# An antibody Fv against a Sulfolobaceae DUF1905 protein

The Fv covered a mixed surface on a DUF1905 domain-containing protein from Sulfolobaceae: strands bearing exposed hydrophobic side chains, an asparagine-rich turn followed by a glutamate, and part of a helix. All structures were modelled, so every effect on binding described here is a prediction.

Target sequence: MALSMPLVIPKRKIYRGHKGSYEFYVIYIPQDFNNLLPIPAFVSIIYNNETIKVGVKKPFKVGRVKYAVILPKELAPIWDKIMQENKEVILVLEPVST

Starting design: VH: QVQLQESGPGLVKPSETLSLTCTVSGFSVSRYNWHWVRQAPGKGLEWLGVILILGITNYNTPFTSRLTISVDTSKNQFSLKLSSVTAADTAVYYCARSNYGGFDHWGQGTLVTVSS VL: EIVLTQSPDFQSVTPKEKVTITCRASQSVGTNLHWYQQKPDQSPKLLIKHASTLQSGIPSRFSGSGSGTDFTLTINSLEAEDAATYYCQQHNNNTATFGQGTKLEIK

Predicted complex (target, then binder):
Amino acid sequence: MALSMPLVIPKRKIYRGHKGSYEFYVIYIPQDFNNLLPIPAFVSIIYNNETIKVGVKKPFKVGRVKYAVILPKELAPIWDKIMQENKEVILVLEPVST
Amino acid sequence: QVQLQESGPGLVKPSETLSLTCTVSGFSVSRYNWHWVRQAPGKGLEWLGVILILGITNYNTPFTSRLTISVDTSKNQFSLKLSSVTAADTAVYYCARSNYGGFDHWGQGTLVTVSS
Amino acid sequence: EIVLTQSPDFQSVTPKEKVTITCRASQSVGTNLHWYQQKPDQSPKLLIKHASTLQSGIPSRFSGSGSGTDFTLTINSLEAEDAATYYCQQHNNNTATFGQGTKLEIK
Repeated sequence: MALSMPLVIPKRKIYRGHKGSYEFYVIYIPQDFNNLLPIPAFVSIIYNNETIKVGVKKPFKVGRVKYAVILPKELAPIWDKIMQENKEVILVLEPVST
Repeated sequence: QVQLQESGPGLVKPSETLSLTCTVSGFSVSRYNWHWVRQAPGKGLEWLGVILILGITNYNTPFTSRLTISVDTSKNQFSLKLSSVTAADTAVYYCARSNYGGFDHWGQGTLVTVSS
Repeated sequence: EIVLTQSPDFQSVTPKEKVTITCRASQSVGTNLHWYQQKPDQSPKLLIKHASTLQSGIPSRFSGSGSGTDFTLTINSLEAEDAATYYCQQHNNNTATFGQGTKLEIK
């Protein structure tokens, strides 16, 4: 607890991927944050003076060095709007306290 | 539901600092987007700035050198300080919450007069 | 730097008439535009969000349309209680800007 701090990661982009007909939304974490990464984390997206609450997520490893977070499909209209505008967001990860 | 209420002195001397507090009920101040908006007598609405999670702020450009917005989570409040006031800063000051862009909750407003 | 220009500044209207208020943005705001009603000595009240979405609890005679730079607020059958000042507001590029307002009065 005392060693975990919120991470505020600017200039992130949201990506859409697919597995067959299943679409998903993902945001990547720069590898420079790997040693500070809270797992699990309370995840929020800051965009255009709004805090968008994602919820508790487990960042997962992609390849050898990158982590990513799956964004909830229930908020797809928000993700699609941000992506269509080609805008960057701030990714916020906070430790889950017990 | 969510309720917002402004408080602070109604009279401020020129060159001094205007200080207001918004008390939030029904919701945690630490989790949302909290704005200050003002309206000079007989004039339109003017957005001053916002405070987001983790103390992140964005200020309207004319106010960046004079405006401070802060949060006190222990009292469930957020605050406005506007330094070096003049008569042009006389206005009704509103606190407001945004929810995905729109200001869906507003305080009742408090008139602050900068006396000459 | 986004300026919103409303038209008209003032309109005197008869009950039951259709009223249209426009808002023009100096640059595109997509659908990031909202409409407010403010009665004398009261706080603003959100009517329409995201150009066209009616806020919960707002009468269906209010509607909004537009995208990009040109937006319209419509009151289909004006009621006496609709006498107020109406503001458009954009939220884009970490800013919020209001139009100068449109005052509606009842004849």

Numbering runs sequentially along each chain. Binder residues are marked VH or VL, and all others belong to the target. Each round was built on and compared with the reference, the best design up to that point.

## Round 1: VH Val50Lys

VH Val50, in CDR-H2, rested against Asn49 in the target's turn. Lysine here was predicted to weaken binding greatly, and the reference stood. No reliable pose emerged, perhaps because a long, charged side chain could not fit where valine had sat.

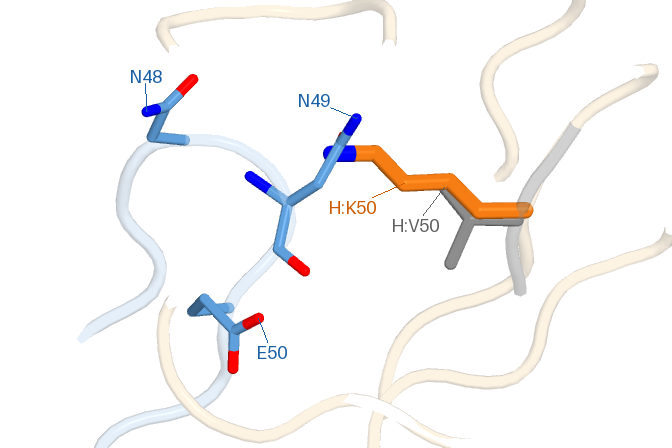
VH Val50Lys laid onto the reference pose near Asn48, Asn49 and Glu50, with the old side chain gray, the new one orange and target residues blue. These views use one predicted model apiece and draw its polar contacts as dashes; the text counts only contacts that most of the models share.

## Round 2: VL Gly30Ser and VL His91Asn

VL Gly30, in CDR-L1, had no consistent target contact, while VL His91, in CDR-L3, hydrogen-bonded through its backbone to Asn48. The two edits gave a better predicted binder, which became the reference.

VL Ser30 touched and hydrogen-bonded to Glu85, and VL Asn91 kept the backbone bond. VL Asn32 gained a bond to Glu85 and VL His50 one to Lys81, although VL Asn93 lost its bond to Lys87 and VL Asn94 its bonds to Asn48. Better polar pairing with the helix may have outweighed those losses, but neither edit can be credited alone.

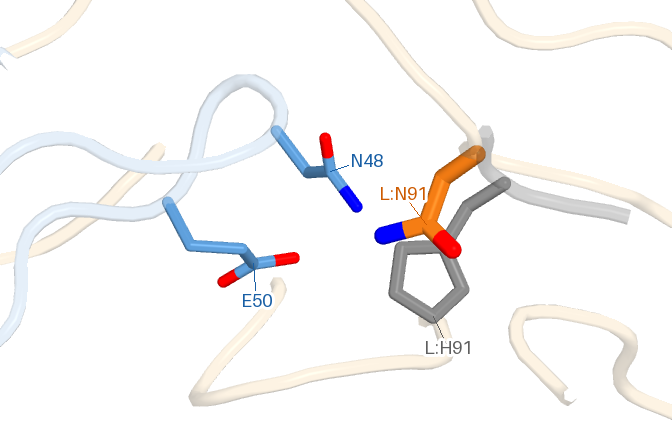
VL His91Asn with target Asn48 and Glu50.

## Round 3: VH Tyr100Asp

VH Tyr100, in CDR-H3, lay against Ile78 on the helix and bonded through its backbone to Glu50. The aspartate variant was a poorer predicted binder and was set aside. The backbone bond survived, but the Ile78 contact disappeared, as did a bond from VL Thr31 to Lys81. A short carboxylate was probably a poor substitute for a ring covering a hydrophobic residue.

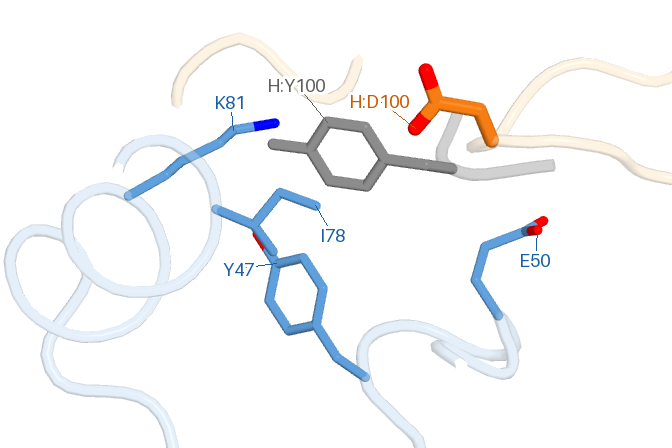
VH Tyr100Asp with target Tyr47, Glu50, Ile78 and Lys81.

## Round 4: VH Leu54Asn

VH Leu54, in CDR-H2, touched Pro6 and Glu94. Asparagine was predicted to weaken binding, so leucine stayed. The new side chain met Val8 instead, and hydrogen bonds around the turn rearranged, with VH Asn33 losing its bond to Glu50. This largely nonpolar patch seemed to prefer a hydrocarbon to an amide.

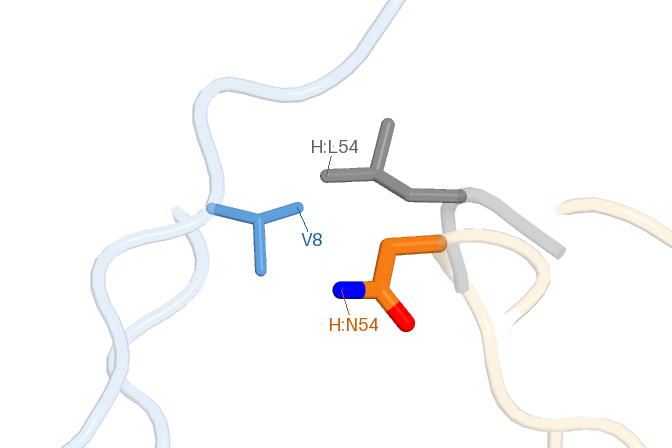
VH Leu54Asn beside target Val8, with the previous binder laid onto the new pose.

## Round 5: VL Asn93Gly

VL Asn93, in CDR-L3, held Asn48 through a backbone hydrogen bond. Removing its side chain was predicted to strengthen binding, and the edit was carried forward. Glycine preserved that bond, and VL Asn32 gained one to Asn48. Glycine's conformational freedom may have let the loop settle more comfortably against the turn.

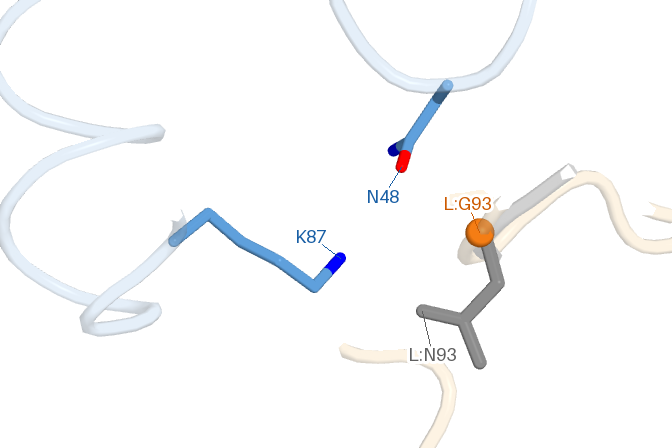
VL Asn93Gly with target Asn48 and Lys87.

## Round 6: VH Ile53Asp

VH Ile53, in CDR-H2, sat on the strand residues Ile46, Thr51 and Val92. Aspartate made a far poorer predicted binder and was dropped. The complex could not be modelled with confidence. Burying a charge against this mostly hydrophobic surface would likely cost hydration with little in return.

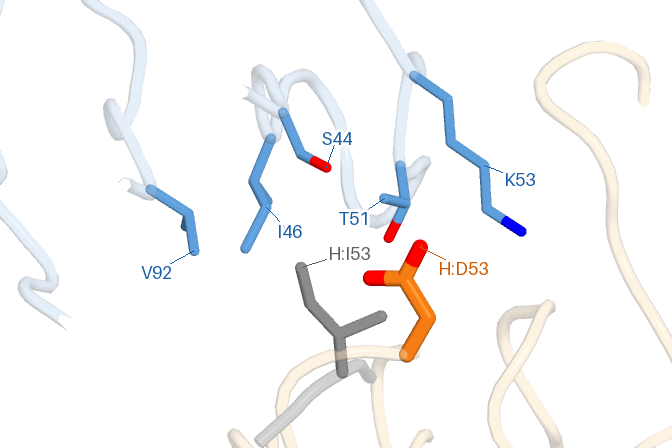
VH Ile53Asp laid onto the reference pose near target Ser44, Ile46, Thr51, Lys53 and Val92.

## Round 7: VH Leu52Ser

VH Leu52, also in CDR-H2, bridged Ile46 on a strand and Asn49 in the turn. Serine was predicted to weaken binding sharply, leaving the reference unchanged. The variant had no dependable placement on the target. A small hydroxyl side chain presumably left leucine's space unfilled.

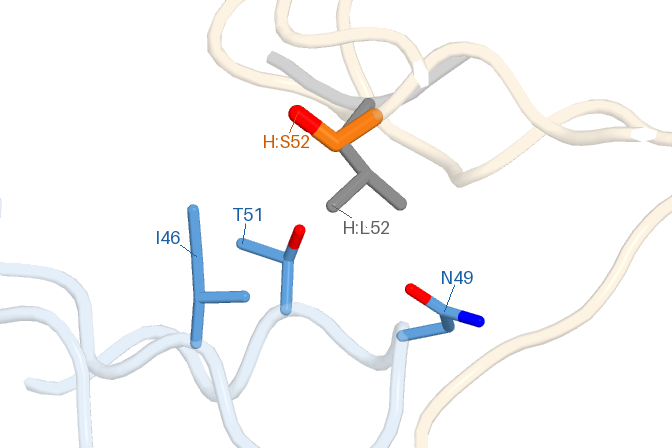
VH Leu52Ser laid onto the reference pose near target Ile46, Asn49 and Thr51.

## Round 8: VH Leu52Trp

The same VH leucine, in contact with Ile46 and Asn49, was changed to tryptophan. This was a much poorer predicted binder and was not kept. Its pose was also uncertain. Taken with serine, the result suggested that the site needed a particular size and shape as well as hydrophobicity.

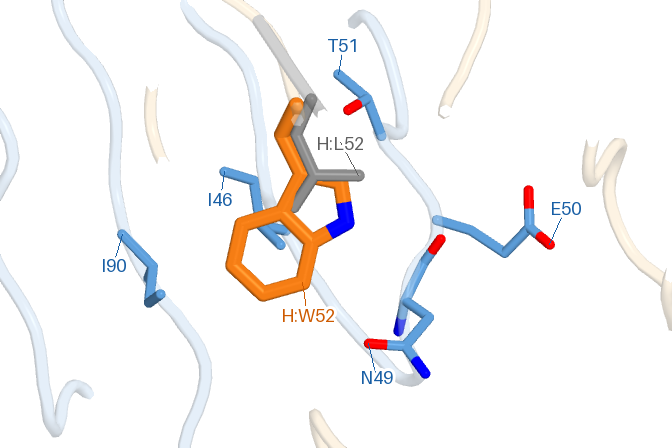
VH Leu52Trp with target Ile46, Asn49, Glu50, Thr51 and Ile90.

## Round 9: VH Ile53Asn and VL Thr31Glu

VH Ile53 covered Ile46, Thr51 and Val92, while VL Thr31, in CDR-L1, hydrogen-bonded to Lys81. Together the edits were predicted to weaken binding severely, and both were discarded. There was no trustworthy pose to inspect. A polar residue on the strand patch would fit the explanation from round 6, but the VL edit may have contributed.

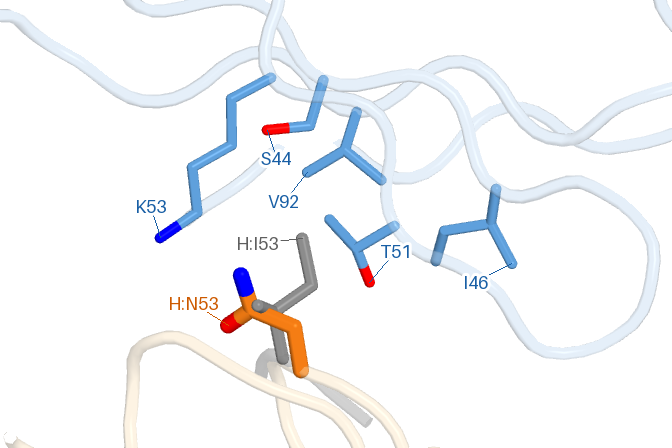
VH Ile53Asn with target Ser44, Ile46, Thr51, Lys53 and Val92.

## Round 10: VL Ala96Ile

VL Ala96, in CDR-L3, made no lasting contact with the target. Isoleucine produced a better predicted binder and joined the reference.

The larger side chain reached Asn49. VL Asn91 gained a hydrogen bond to Asn49 and close contact with Asn48, and the VL Asn92 backbone bonded to Lys87, while VL Asn32 gave up its bond to Asn48. Isoleucine probably filled a gap beside the turn and steadied the neighbouring polar contacts.

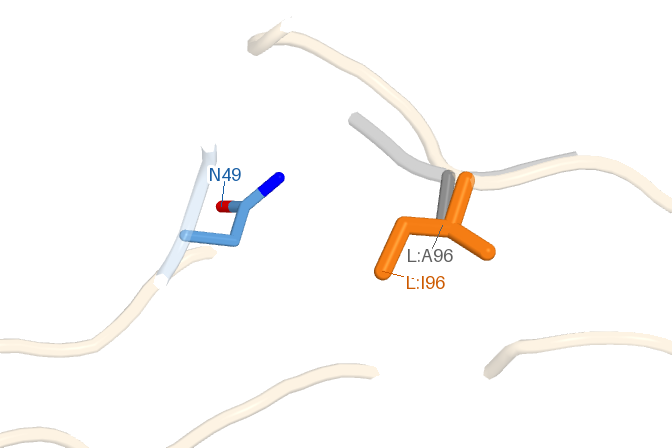
VL Ala96Ile with target Asn49.

## Round 11: VH Leu54Asp

In this reference, VH Leu54 leaned on Pro6. With aspartate, binding was predicted to weaken greatly, so the edit was rejected. Modelling gave no convincing pose. Both polar replacements at this position had now fared badly, and the charged one may also have been repelled by nearby Glu94.

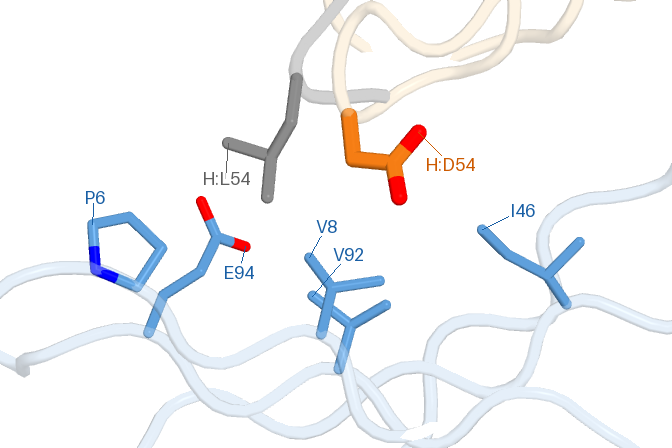
VH Leu54Asp laid onto the reference pose near target Pro6, Val8, Ile46, Val92 and Glu94.

## Round 12: VL Asn91Gly

VL Asn91 nestled against Asn48 and hydrogen-bonded to both Asn48 and Asn49. The glycine variant was a far poorer predicted binder, and asparagine was retained.

Glycine only grazed Asn48. VL Gly93 lost its backbone bond to that residue, although VL Asn92 gained a bond to it. Position 91 apparently needed a side chain to support the turn, which histidine and asparagine could each supply to some degree.

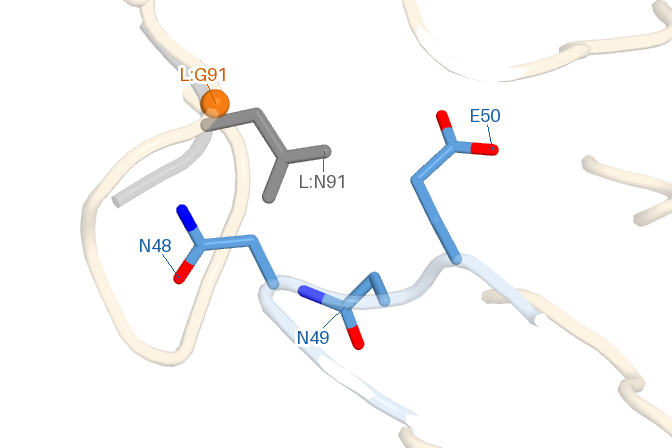
VL Asn91Gly with target Asn48, Asn49 and Glu50.

## Round 13: VH Asn99Arg

VH Asn99, in CDR-H3, had only a glancing contact with Glu50. Arginine was predicted to weaken binding and was not adopted. Despite its opposite charge, it engaged Glu50 no more closely, and the contacts did not explain the decline.

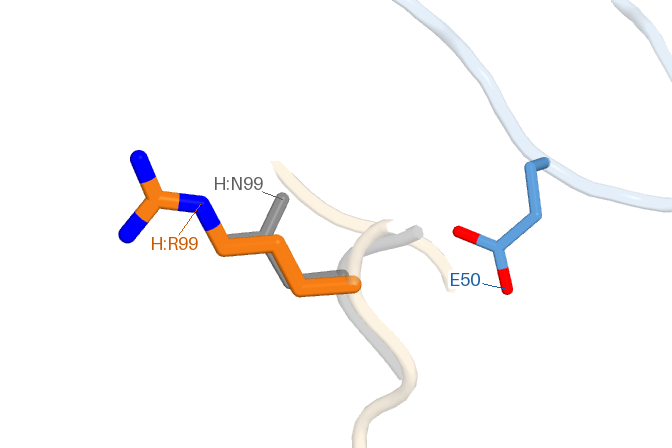
VH Asn99Arg with target Glu50.

## Round 14: VH Asn33Thr and VL Thr31Glu

VH Asn33, in CDR-H1, hydrogen-bonded to Glu50 and Thr51, and VL Thr31 to Lys81. The pair of edits yielded a poorer predicted binder, so the reference held.

VH Thr33 kept the bonds to Thr51 and still touched Glu50, but no longer bonded to it. VL Glu31 formed no steady contact, even with Lys81. VL Asn91 also lost much of its hold on the turn, while VL Gly93 gained a backbone bond to Asn49. The lost hydrogen bonds were a plausible cause, though the two edits' effects could not be separated.

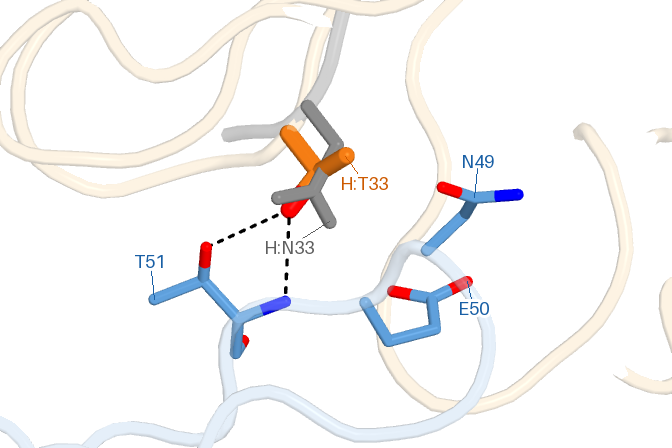
VH Asn33Thr with target Asn49, Glu50 and Thr51.

## Round 15: VH Asn99Asp and VH Tyr100Gly

VH Asn99 brushed Glu50, while VH Tyr100 lay against Tyr47 and Ile78 and bonded through its backbone to Glu50. The combination was predicted to weaken binding by a large margin and was left behind.

VH Gly100 kept only the backbone bond, and VH Asp99 remained marginal to Glu50. VL His50 lost its bond to Lys81, and VL Asn91 some of its contact with Asn48. Loss of the ring and a new negative charge near Glu50 could both have mattered.

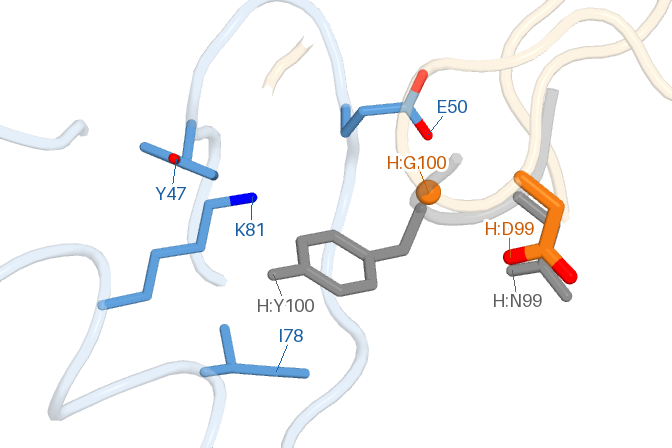
VH Tyr100Gly and VH Asn99Asp with target Tyr47, Glu50, Ile78 and Lys81.

## The final design

The best design was the round 10 reference, carrying VL Gly30Ser, VL His91Asn, VL Asn93Gly and VL Ala96Ile. It was a far better predicted binder than the start, with a confidently modelled interface.

Final design: VH: QVQLQESGPGLVKPSETLSLTCTVSGFSVSRYNWHWVRQAPGKGLEWLGVILILGITNYNTPFTSRLTISVDTSKNQFSLKLSSVTAADTAVYYCARSNYGGFDHWGQGTLVTVSS VL: EIVLTQSPDFQSVTPKEKVTITCRASQSVSTNLHWYQQKPDQSPKLLIKHASTLQSGIPSRFSGSGSGTDFTLTINSLEAEDAATYYCQQNNGNTITFGQGTKLEIK

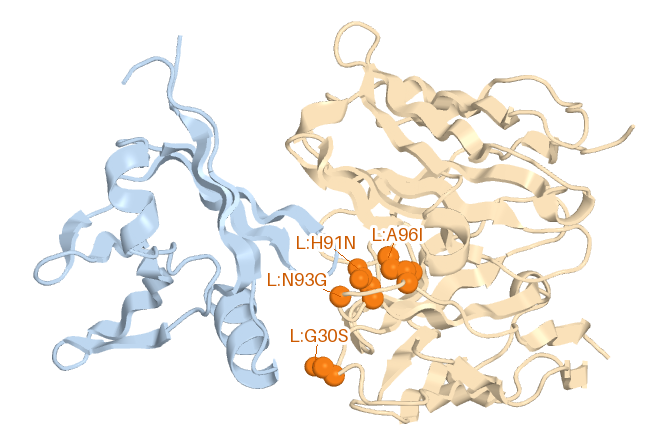
The final complex, with the target pale blue, the binder pale orange and side chains that differ from the start as orange spheres.

## What this target wants from a binder

Over the strand patch and adjoining Pro6, the predictions favored medium-sized aliphatic side chains: VH Leu52, VH Ile53 and VH Leu54. At the Asn48–Asn49 turn, they favored VH Val50 and VL Ile96 for packing, VL Asn91 for hydrogen bonding and glycine at VL 93. In the best model, neutral polar residues met the target's charges, with VH Asn33 and VH Ser98 at Glu50, and VL Ser30, VL Thr31, VL Asn32 and VL His50 at Lys81 and Glu85. The aromatic VH Tyr100 covered Tyr47 and Ile78.

The predictions argued against polar or charged replacements for the hydrophobic CDR-H2 residues tested, excess bulk at VH 52, and stripping away the side chain at VL 91 or the ring at VH 100. Complementary charge alone was a poor guide, since no variant with VH Arg99 or VL Glu31 improved predicted binding.